User: Which surface of the bacterial TfoX N-terminal domain-containing protein does this nanobody cover?

Target sequence: MPRKPAGKSTLKSNRTSVRKSAPAPDRKSDGFTEFVLDQLAEVRGVTCRAMFGGYGLYQNATFFGIIHRGRLYFKTDERTRTAYVARGMKPFRPNSKQTLKSYYEVPVEVIEDAEQLVTWATQASA

Starting nanobody: EVQLVESGGGLVQPGGSLRLSCAASGFISSLPTMGWFRQAPGQEREFVALIRLSSGSTDYSDSAKGRFTISRDNAKNTVYLQMNSLKPEDTGVYFCAATKDDTDFTHIDLYDYWGQGTQVTVSS

Structure prediction before any mutation:
């Protein structure tokens, strides 16, 4: 099994609060990351690590998502991608030369609905 | 399913050379990026080199630049790592890896498929 690189930076956010859907905070701040993690509080073992100028999201050892410049992206496969595409979401483009076609932006309405976000995160980490 | 099998490891003296091979099988037309990672005893696995199969472009870790060359043979579905001027610090298990994403990102978690590894030992 591959070992994750020696990364640093865990979010120092508190996961003990908030269970209701609130509007997403400012998408380009640490507040957005805290909001996403709070929305995912019932998913056991969610952590994040610095990645790509933002954060990588893990459920236990499984990498399933990316937070970059105030946007959230989840790993998709051919079955799950359809729901993202149907809502007009695009794959993650970290720069003008690259597209990570396995990772699609999560719509704001899903981010703001904790039950939907948990469902989509669970699919992405499965 | 995709399978990756490495070969070509062994014991060499400092300054020596080895050529590692990674044979890919399965649904390999869906693997736009392949690469090599290594793991020394007691250390975390680290990026060594990658090649984007569509463009042929390559990237290397700082420790590999100028000494290692990644290449491919599409007819054999094989990626190679030519390692020259080997140093004791290069000792470790070398893993072939691949991802479904067309990327030059080197982060280990983007690589979906992994071989079992081949041992390289550079004696001092």
């Amino acid at each position: 099994m591959p070992r994750k690189p020696a990364g640093k930076s865990t979010l120092k956010s508190n996961r003990t609060s908030v269970r209701k859907s609130a509007p997403a905070p400012d998408r380009k701040s640490d507040g957005f990351t805290e909001f996403v993690l709070d929305q995912l509080a019932e998913v056991r073992g969610v952590t994040c690590r610095a990645m790509f100028g933002g954060y990588g999201l893990y459920q236990n050892a499984t990498f399933f998502g990316i937070i970059h410049r105030g946007r959230l992206y989840f790993k998709t496969d051919e079955r799950t991608r359809t729901a993202y595409v149907a809502r007009g979401m695009k794959p993650f483009r970290p720069n003008s030369k690259q597209t990570l076609k396995s990772y699609y932006e999560v719509p704001v309405e899903v981010i703001e609905d904790a039950e939907q976000l948990v469902t989509w995160a669970t699919q992405a980490s499965a | 399913e995709v399978q990756l099998v490495e070969s070509g490891g062994g014991l060499v003296q400092p300054g020596g050379s080895l050529r590692l091979s990674c044979a890919a099988s399965g649904f390999i037309s869906s693997l736009p990026t392949m690469g090599w990672f290594r793991q020394a005893p007691g250390q975390e696995r680290e990026f060594v080199a990658l090649i984007r199969l569509s463009s042929g472009s390559t990237d290397y870790s700082d420790s590999a630049k100028g000494r290692f060359t990644i290449s491919r043979d599409n007819a054999k579905n094989t990626v190679y790592l030519q390692m020259n001027s080997l140093k004791p610090e290069d000792t470790g298990v070398y893993f072939c890896a691949a991802t479904k994403d067309d990327t030059d990102f080197t982060h280990i978690d983007l690589y979906d498929y992994w071989g079992q590894g081949t041992q390289v030992t550079v004696s001092s």

Model: It covers target strands carrying Tyr58, Phe63, Lys75 and Tyr103, plus loops around Phe52 and from Pro94 to Ser102, using its CDR3 loop. All structures and outcomes here are computed, not measured. Numbering is sequential along each chain.

User: What does D102L/F105R do?

Model: It is predicted to destabilize the complex. Binder Asp102 only grazes target Thr99, while binder Phe105 rests against target Phe52, Pro94 and Gln98. Charged arginine may suit that largely nonpolar patch poorly, but no reliable pose emerges, and either mutation could be responsible.

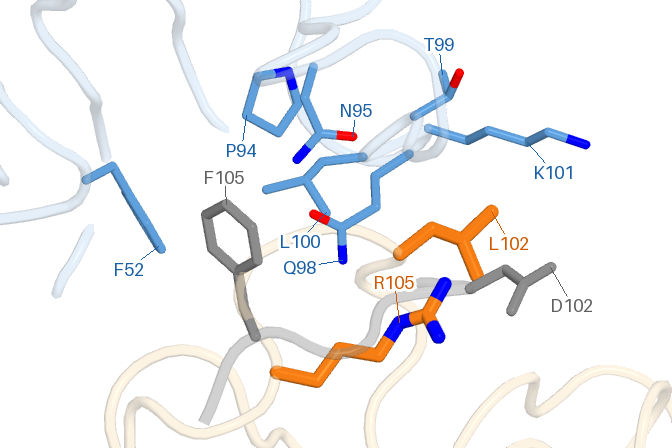
D102L/F105R near target Phe52, Pro94 and Thr99, with old side chains gray, new ones orange and target residues blue. In every panel, a dashed line is a polar contact in that particular model; the discussion ignores those that don't recur across predictions.

User: What about K100Q/I108S/D109I?

Model: The predicted effect is negative. Binder Lys100 and Ile108 have no steady contacts, but Asp109 hydrogen-bonds to target Tyr58 and touches target Phe63. Isoleucine's side chain cannot make that bond, a plausible cost, though the new pose is uncertain.

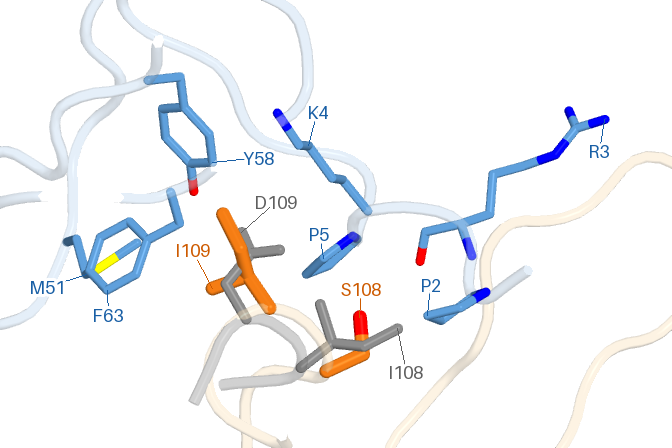
I108S/D109I near target Met51, Tyr58 and Phe63.

User: And D101T/D109I?

Model: This design is also predicted to destabilize the complex, and cannot be placed confidently. Binder Asp101 hydrogen-bonds to the target's Lys101 and Ser102 backbone and Ser102 side chain. Neutral, branched threonine may hold that loop less well, on top of any cost from isoleucine.

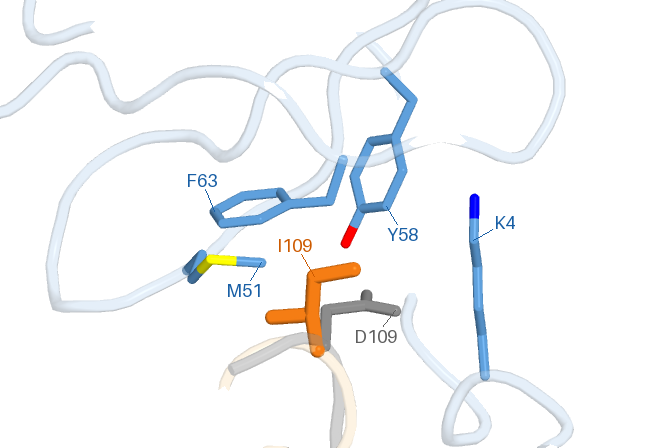
D109I beside target Met51, Tyr58 and Phe63.

User: How does F105S/D109W fare?

Model: Its predicted effect is negative, so the start remains the current lead. Serine is probably too small to cover target Phe52 and Pro94, while tryptophan replaces the hydrogen-bond acceptor facing target Tyr58 with bulk. No dependable pose confirms either explanation.

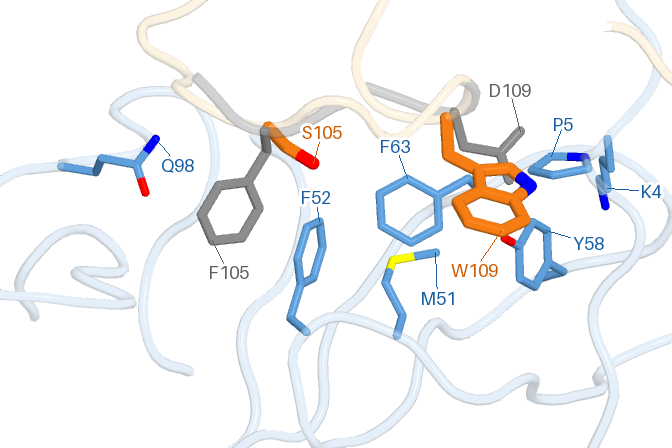
F105S/D109W among target Phe52, Tyr58, Phe63 and Gln98.

User: What happens with F105M/L110F?

Model: It is predicted to stabilize the complex greatly and becomes the current lead. Binder Met105 keeps target Phe52 and Pro94 but leaves Gln98. Binder Phe110 retains target Leu100 and Tyr103, exchanging Phe52 for Ile66 as the pose shifts. A flexible chain and a larger ring may fit this hydrophobic surface well together, but their contributions cannot be separated.

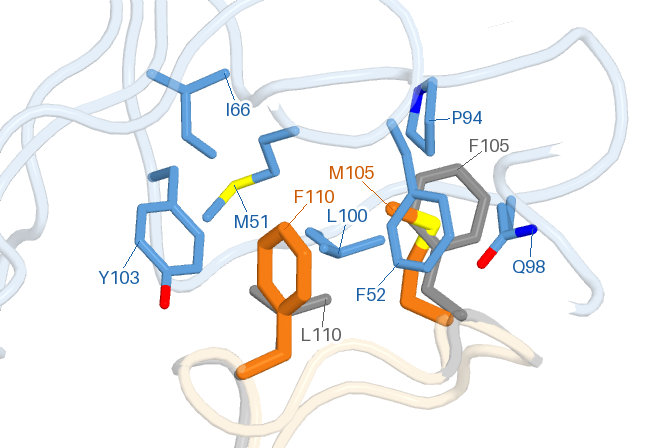
F105M/L110F with target Phe52, Ile66, Pro94, Leu100 and Tyr103.

User: What does R52Q/T106W do?

Model: The predicted effect is strongly negative, with no trustworthy pose. Neither Arg52 nor Thr106 of the binder steadily touches the target in the current lead. The mutations remove a charge and add bulk, but the contacts do not explain the loss.

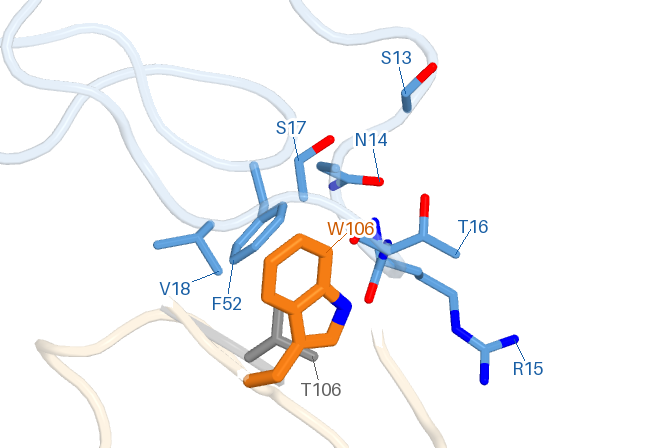
T106W near target Arg15, Thr16 and Phe52.

User: How about D109E/F110L?

Model: The predicted effect is about neutral, and the current lead stays. In a shifted pose, the binder's longer Glu109 keeps the bond to target Tyr58 and also reaches target Met51. Binder Leu110 trades target Ile66 back for Phe52. The mutations may each matter little, or they may offset one another.

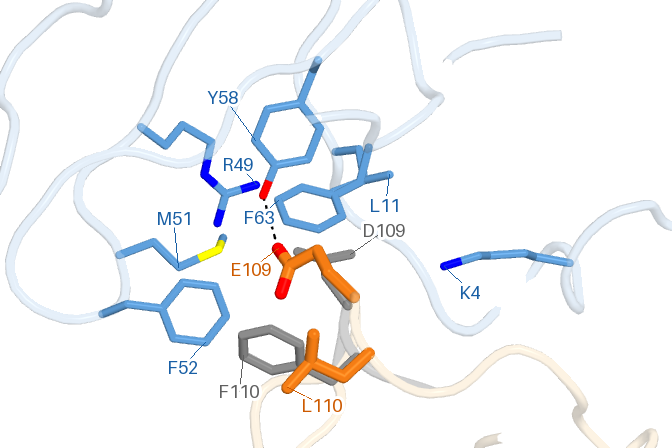
D109E/F110L beside target Met51, Phe52, Tyr58 and Phe63.

User: And T106R/D112L?

Model: This pair is predicted to destabilize the complex severely. Binder Asp112 forms a salt bridge with target Lys75, which leucine cannot. That is a likely cost, but the new placement is unclear, and arginine may also do harm even though binder Thr106 has no steady partner.

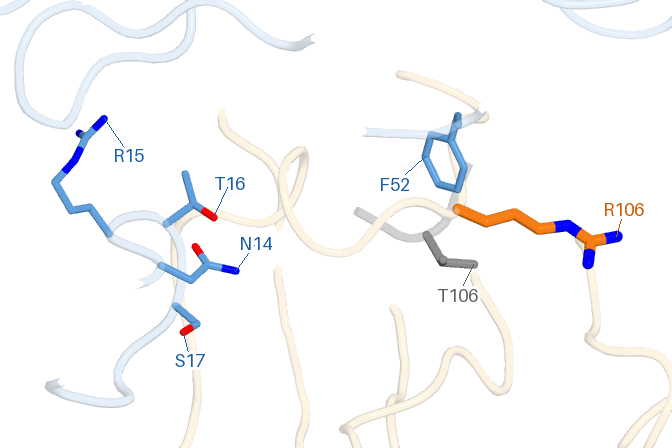
T106R near target Arg15, Ser17 and Phe52.

User: What comes of D101E/D104N/D109S?

Model: The predicted effect is negative. Binder Glu101 keeps its bonds to target Lys101 and Ser102 and adds contact with target Tyr103, while binder Asn104 still bonds to target Gln98. Binder Ser109 bonds to target Tyr58 but no longer lies against it. Reduced packing, lost negative charge or the shifted pose could each contribute.

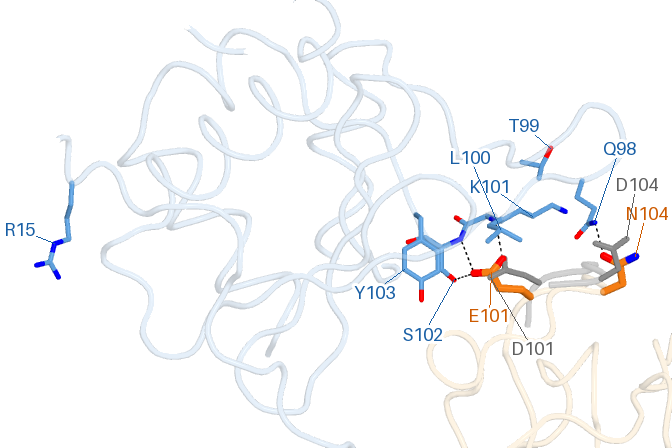
D101E/D104N along target Gln98, Lys101, Ser102 and Tyr103.

User: What about M105F/D109I?

Model: It is predicted to destabilize the complex sharply, leaving no convincing pose. Isoleucine again removes the group that bonds to target Tyr58. Restoring binder Phe105 beside target Phe52 and Pro94 might also fit poorly while the binder carries Phe110.

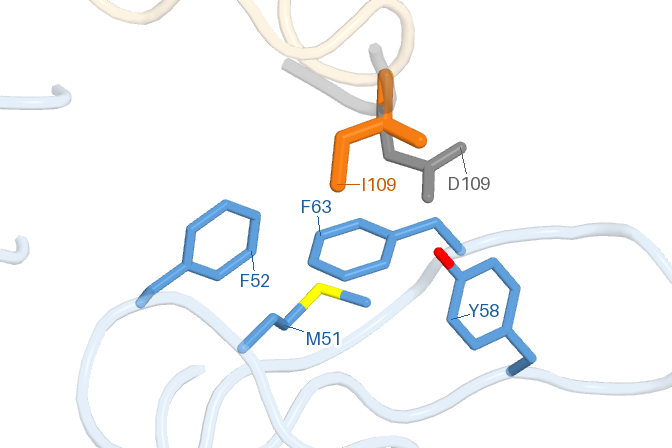
D109I with target Met51, Phe52, Tyr58 and Phe63.

User: How does D101Y/T103K/D112S compare?

Model: Its predicted effect is large and negative. It replaces the binder's Asp101, Thr103 and Asp112, polar partners of target Ser102, Gln98 and Lys75 respectively. Disturbing these anchors together probably accounts for the loss, although the resulting arrangement is unresolved.

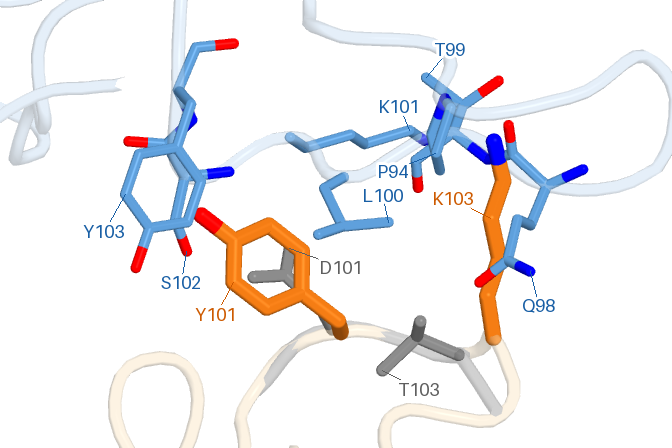
D101Y/T103K beside target Gln98, Leu100, Lys101 and Ser102.

User: And D104S/D109E?

Model: The predicted effect is positive, making this the current lead. Binder Ser104 keeps the backbone bond to target Gln98 while losing the side-chain bond. With the pose adjusting, binder Glu109 retains target Tyr58 and Phe63 and adds Met51. Its longer reach may help, but the earlier design with D109E is neutral, and neither isolates that mutation.

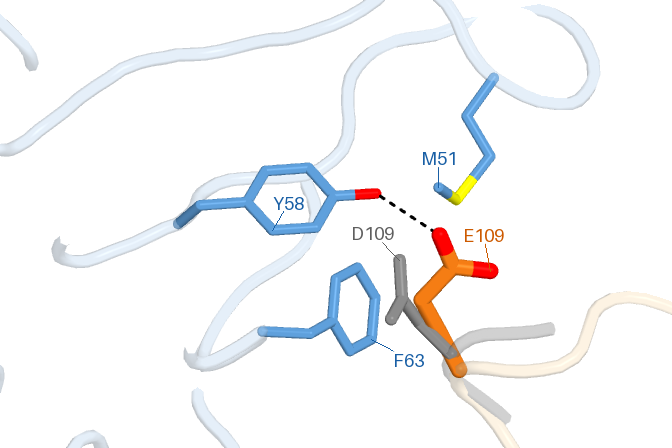
D109E next to target Met51, Tyr58 and Phe63.

User: What does P32E/M105F/F110L do?

Model: It is predicted to stabilize the complex and takes over as the current lead. In CDR1, where proline has no steady contact, Glu32 forms a salt bridge with target Lys101. Binder Met105 touches only target Pro94 in the previous lead; phenylalanine adds target Phe52 and a backbone bond to Gln98. Binder Leu110 keeps target Phe52, Leu100 and Tyr103, giving up Phe63 and Ile66.

As the pose moves, binder Asp102 pairs backbones with target Thr99, and binder Glu109 leaves target Met51. The new charge pair and the repacking may both help.

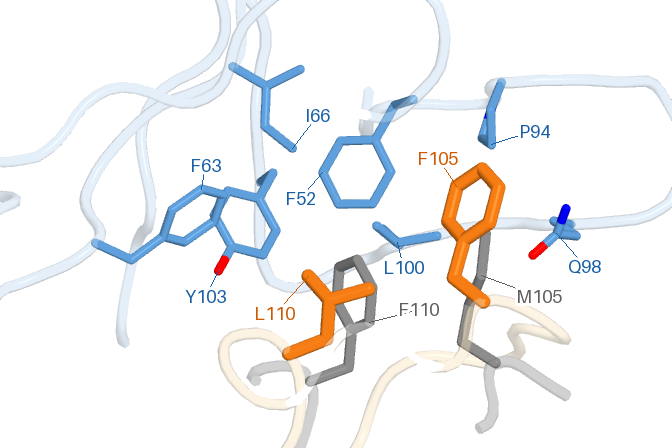
M105F/F110L among target Phe52, Ile66, Pro94, Leu100 and Tyr103.

User: How about S30V/R52Y?

Model: Here the predicted effect is strongly negative. Binder Ser30 merely brushes target Lys101, but Arg52 in CDR2 now hydrogen-bonds to the backbone of target Lys97. Tyrosine may not reproduce arginine's flexible reach, though there is no reliable pose to check.

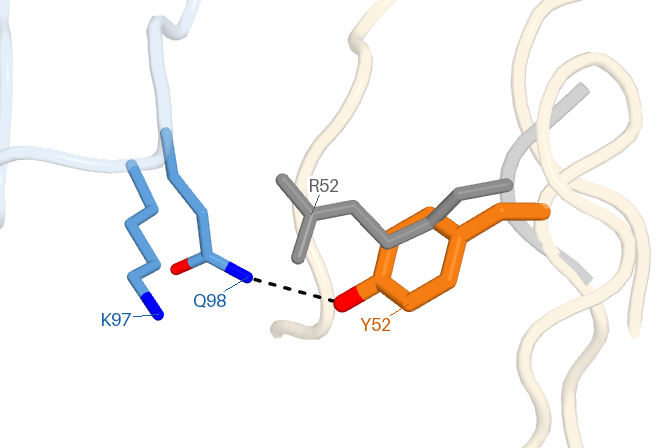
R52Y near target Lys97 and Gln98.

User: What happens with D102I/F105Y?

Model: The design is predicted to destabilize the complex. Binder Ile102 preserves the backbone pairing with target Thr99, and binder Tyr105 adds packing against target Gln98 and Leu100. However, the pose shifts and binder Arg52 loses its bond to target Lys97, which may outweigh the added contact.

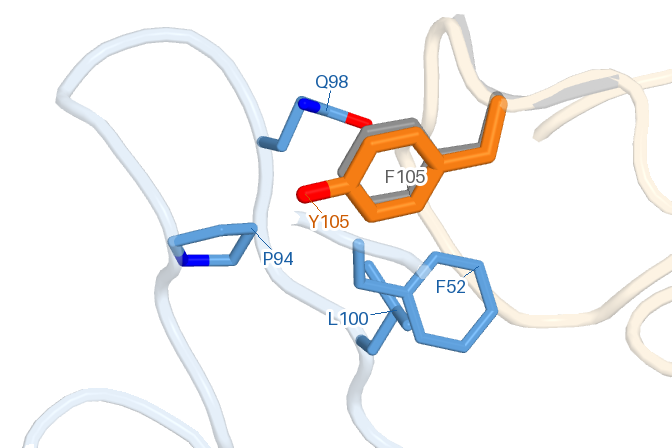
F105Y with target Phe52, Pro94, Gln98 and Leu100.

User: And D101E/F105I?

Model: The predicted effect is markedly negative, a large drop. Binder Glu101 keeps aspartate's contacts. Binder Ile105 still meets target Phe52 and Pro94 and adds Leu100, but loses the backbone bond to target Gln98. Binder Asp102 also unpairs from target Thr99. The longer acid or the branched isoleucine may push CDR3 out of alignment.

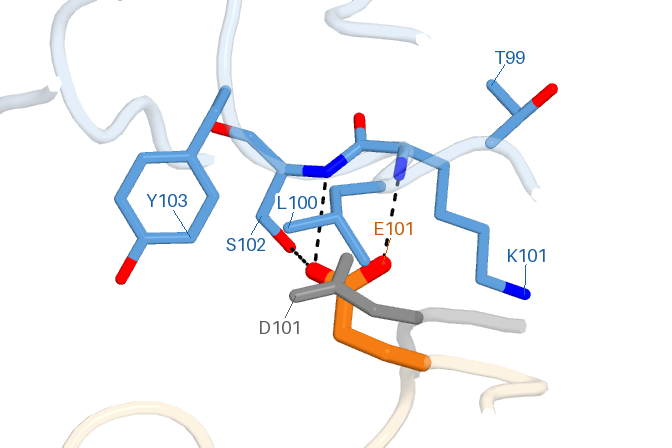
D101E beside target Leu100, Lys101 and Ser102.

User: Which design ranks highest overall?

Model: The one carrying P32E/D104S/D109E relative to the start, whose complex is predicted to be far more stable and whose interface is confidently modelled. Binder positions 105 and 110 are back to their starting residues.

Its sequence: EVQLVESGGGLVQPGGSLRLSCAASGFISSLETMGWFRQAPGQEREFVALIRLSSGSTDYSDSAKGRFTISRDNAKNTVYLQMNSLKPEDTGVYFCAATKDDTSFTHIELYDYWGQGTQVTVSS

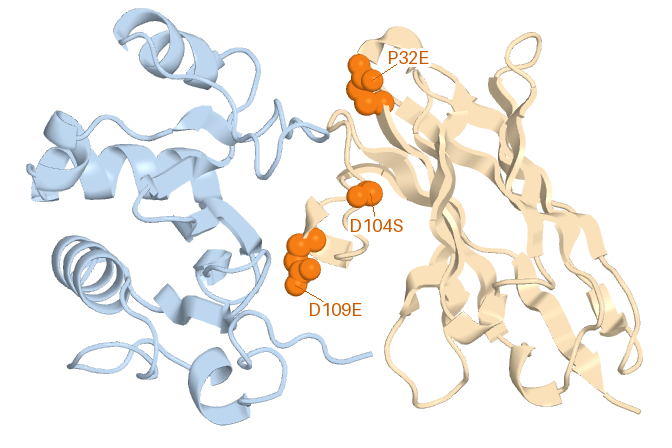
The whole final complex, with the target pale blue, the binder pale orange and side chains differing from the start as orange spheres.

User: What does this target want from a binder?

Model: The predictions favor a hydrophobic CDR3 center surrounded by acids. Binder Phe105, His107 and Leu110 cover target Met51, Phe52, Pro94, Leu100 and Tyr103; methionine at 105 with phenylalanine at 110 also serves. The binder's Glu32, Glu109 and Asp112 pair with target Lys101, Arg49 and Lys75 respectively, and Glu109 also bonds to target Tyr58. Binder Arg52 and residues 101 to 105 hydrogen-bond along the target loop from Lys97 to Ser102, with aspartate favored at binder position 101.

Designs fare worse in the predictions when they lose the acid at binder position 109 or 112, replace Arg52 or Asp101, enlarge Thr106, or put arginine, serine, tyrosine or isoleucine at 105. These mutations always come with others, so each is a caution rather than a rule. Extra packing appears to be a poor trade when it costs backbone hydrogen bonds to the target loop.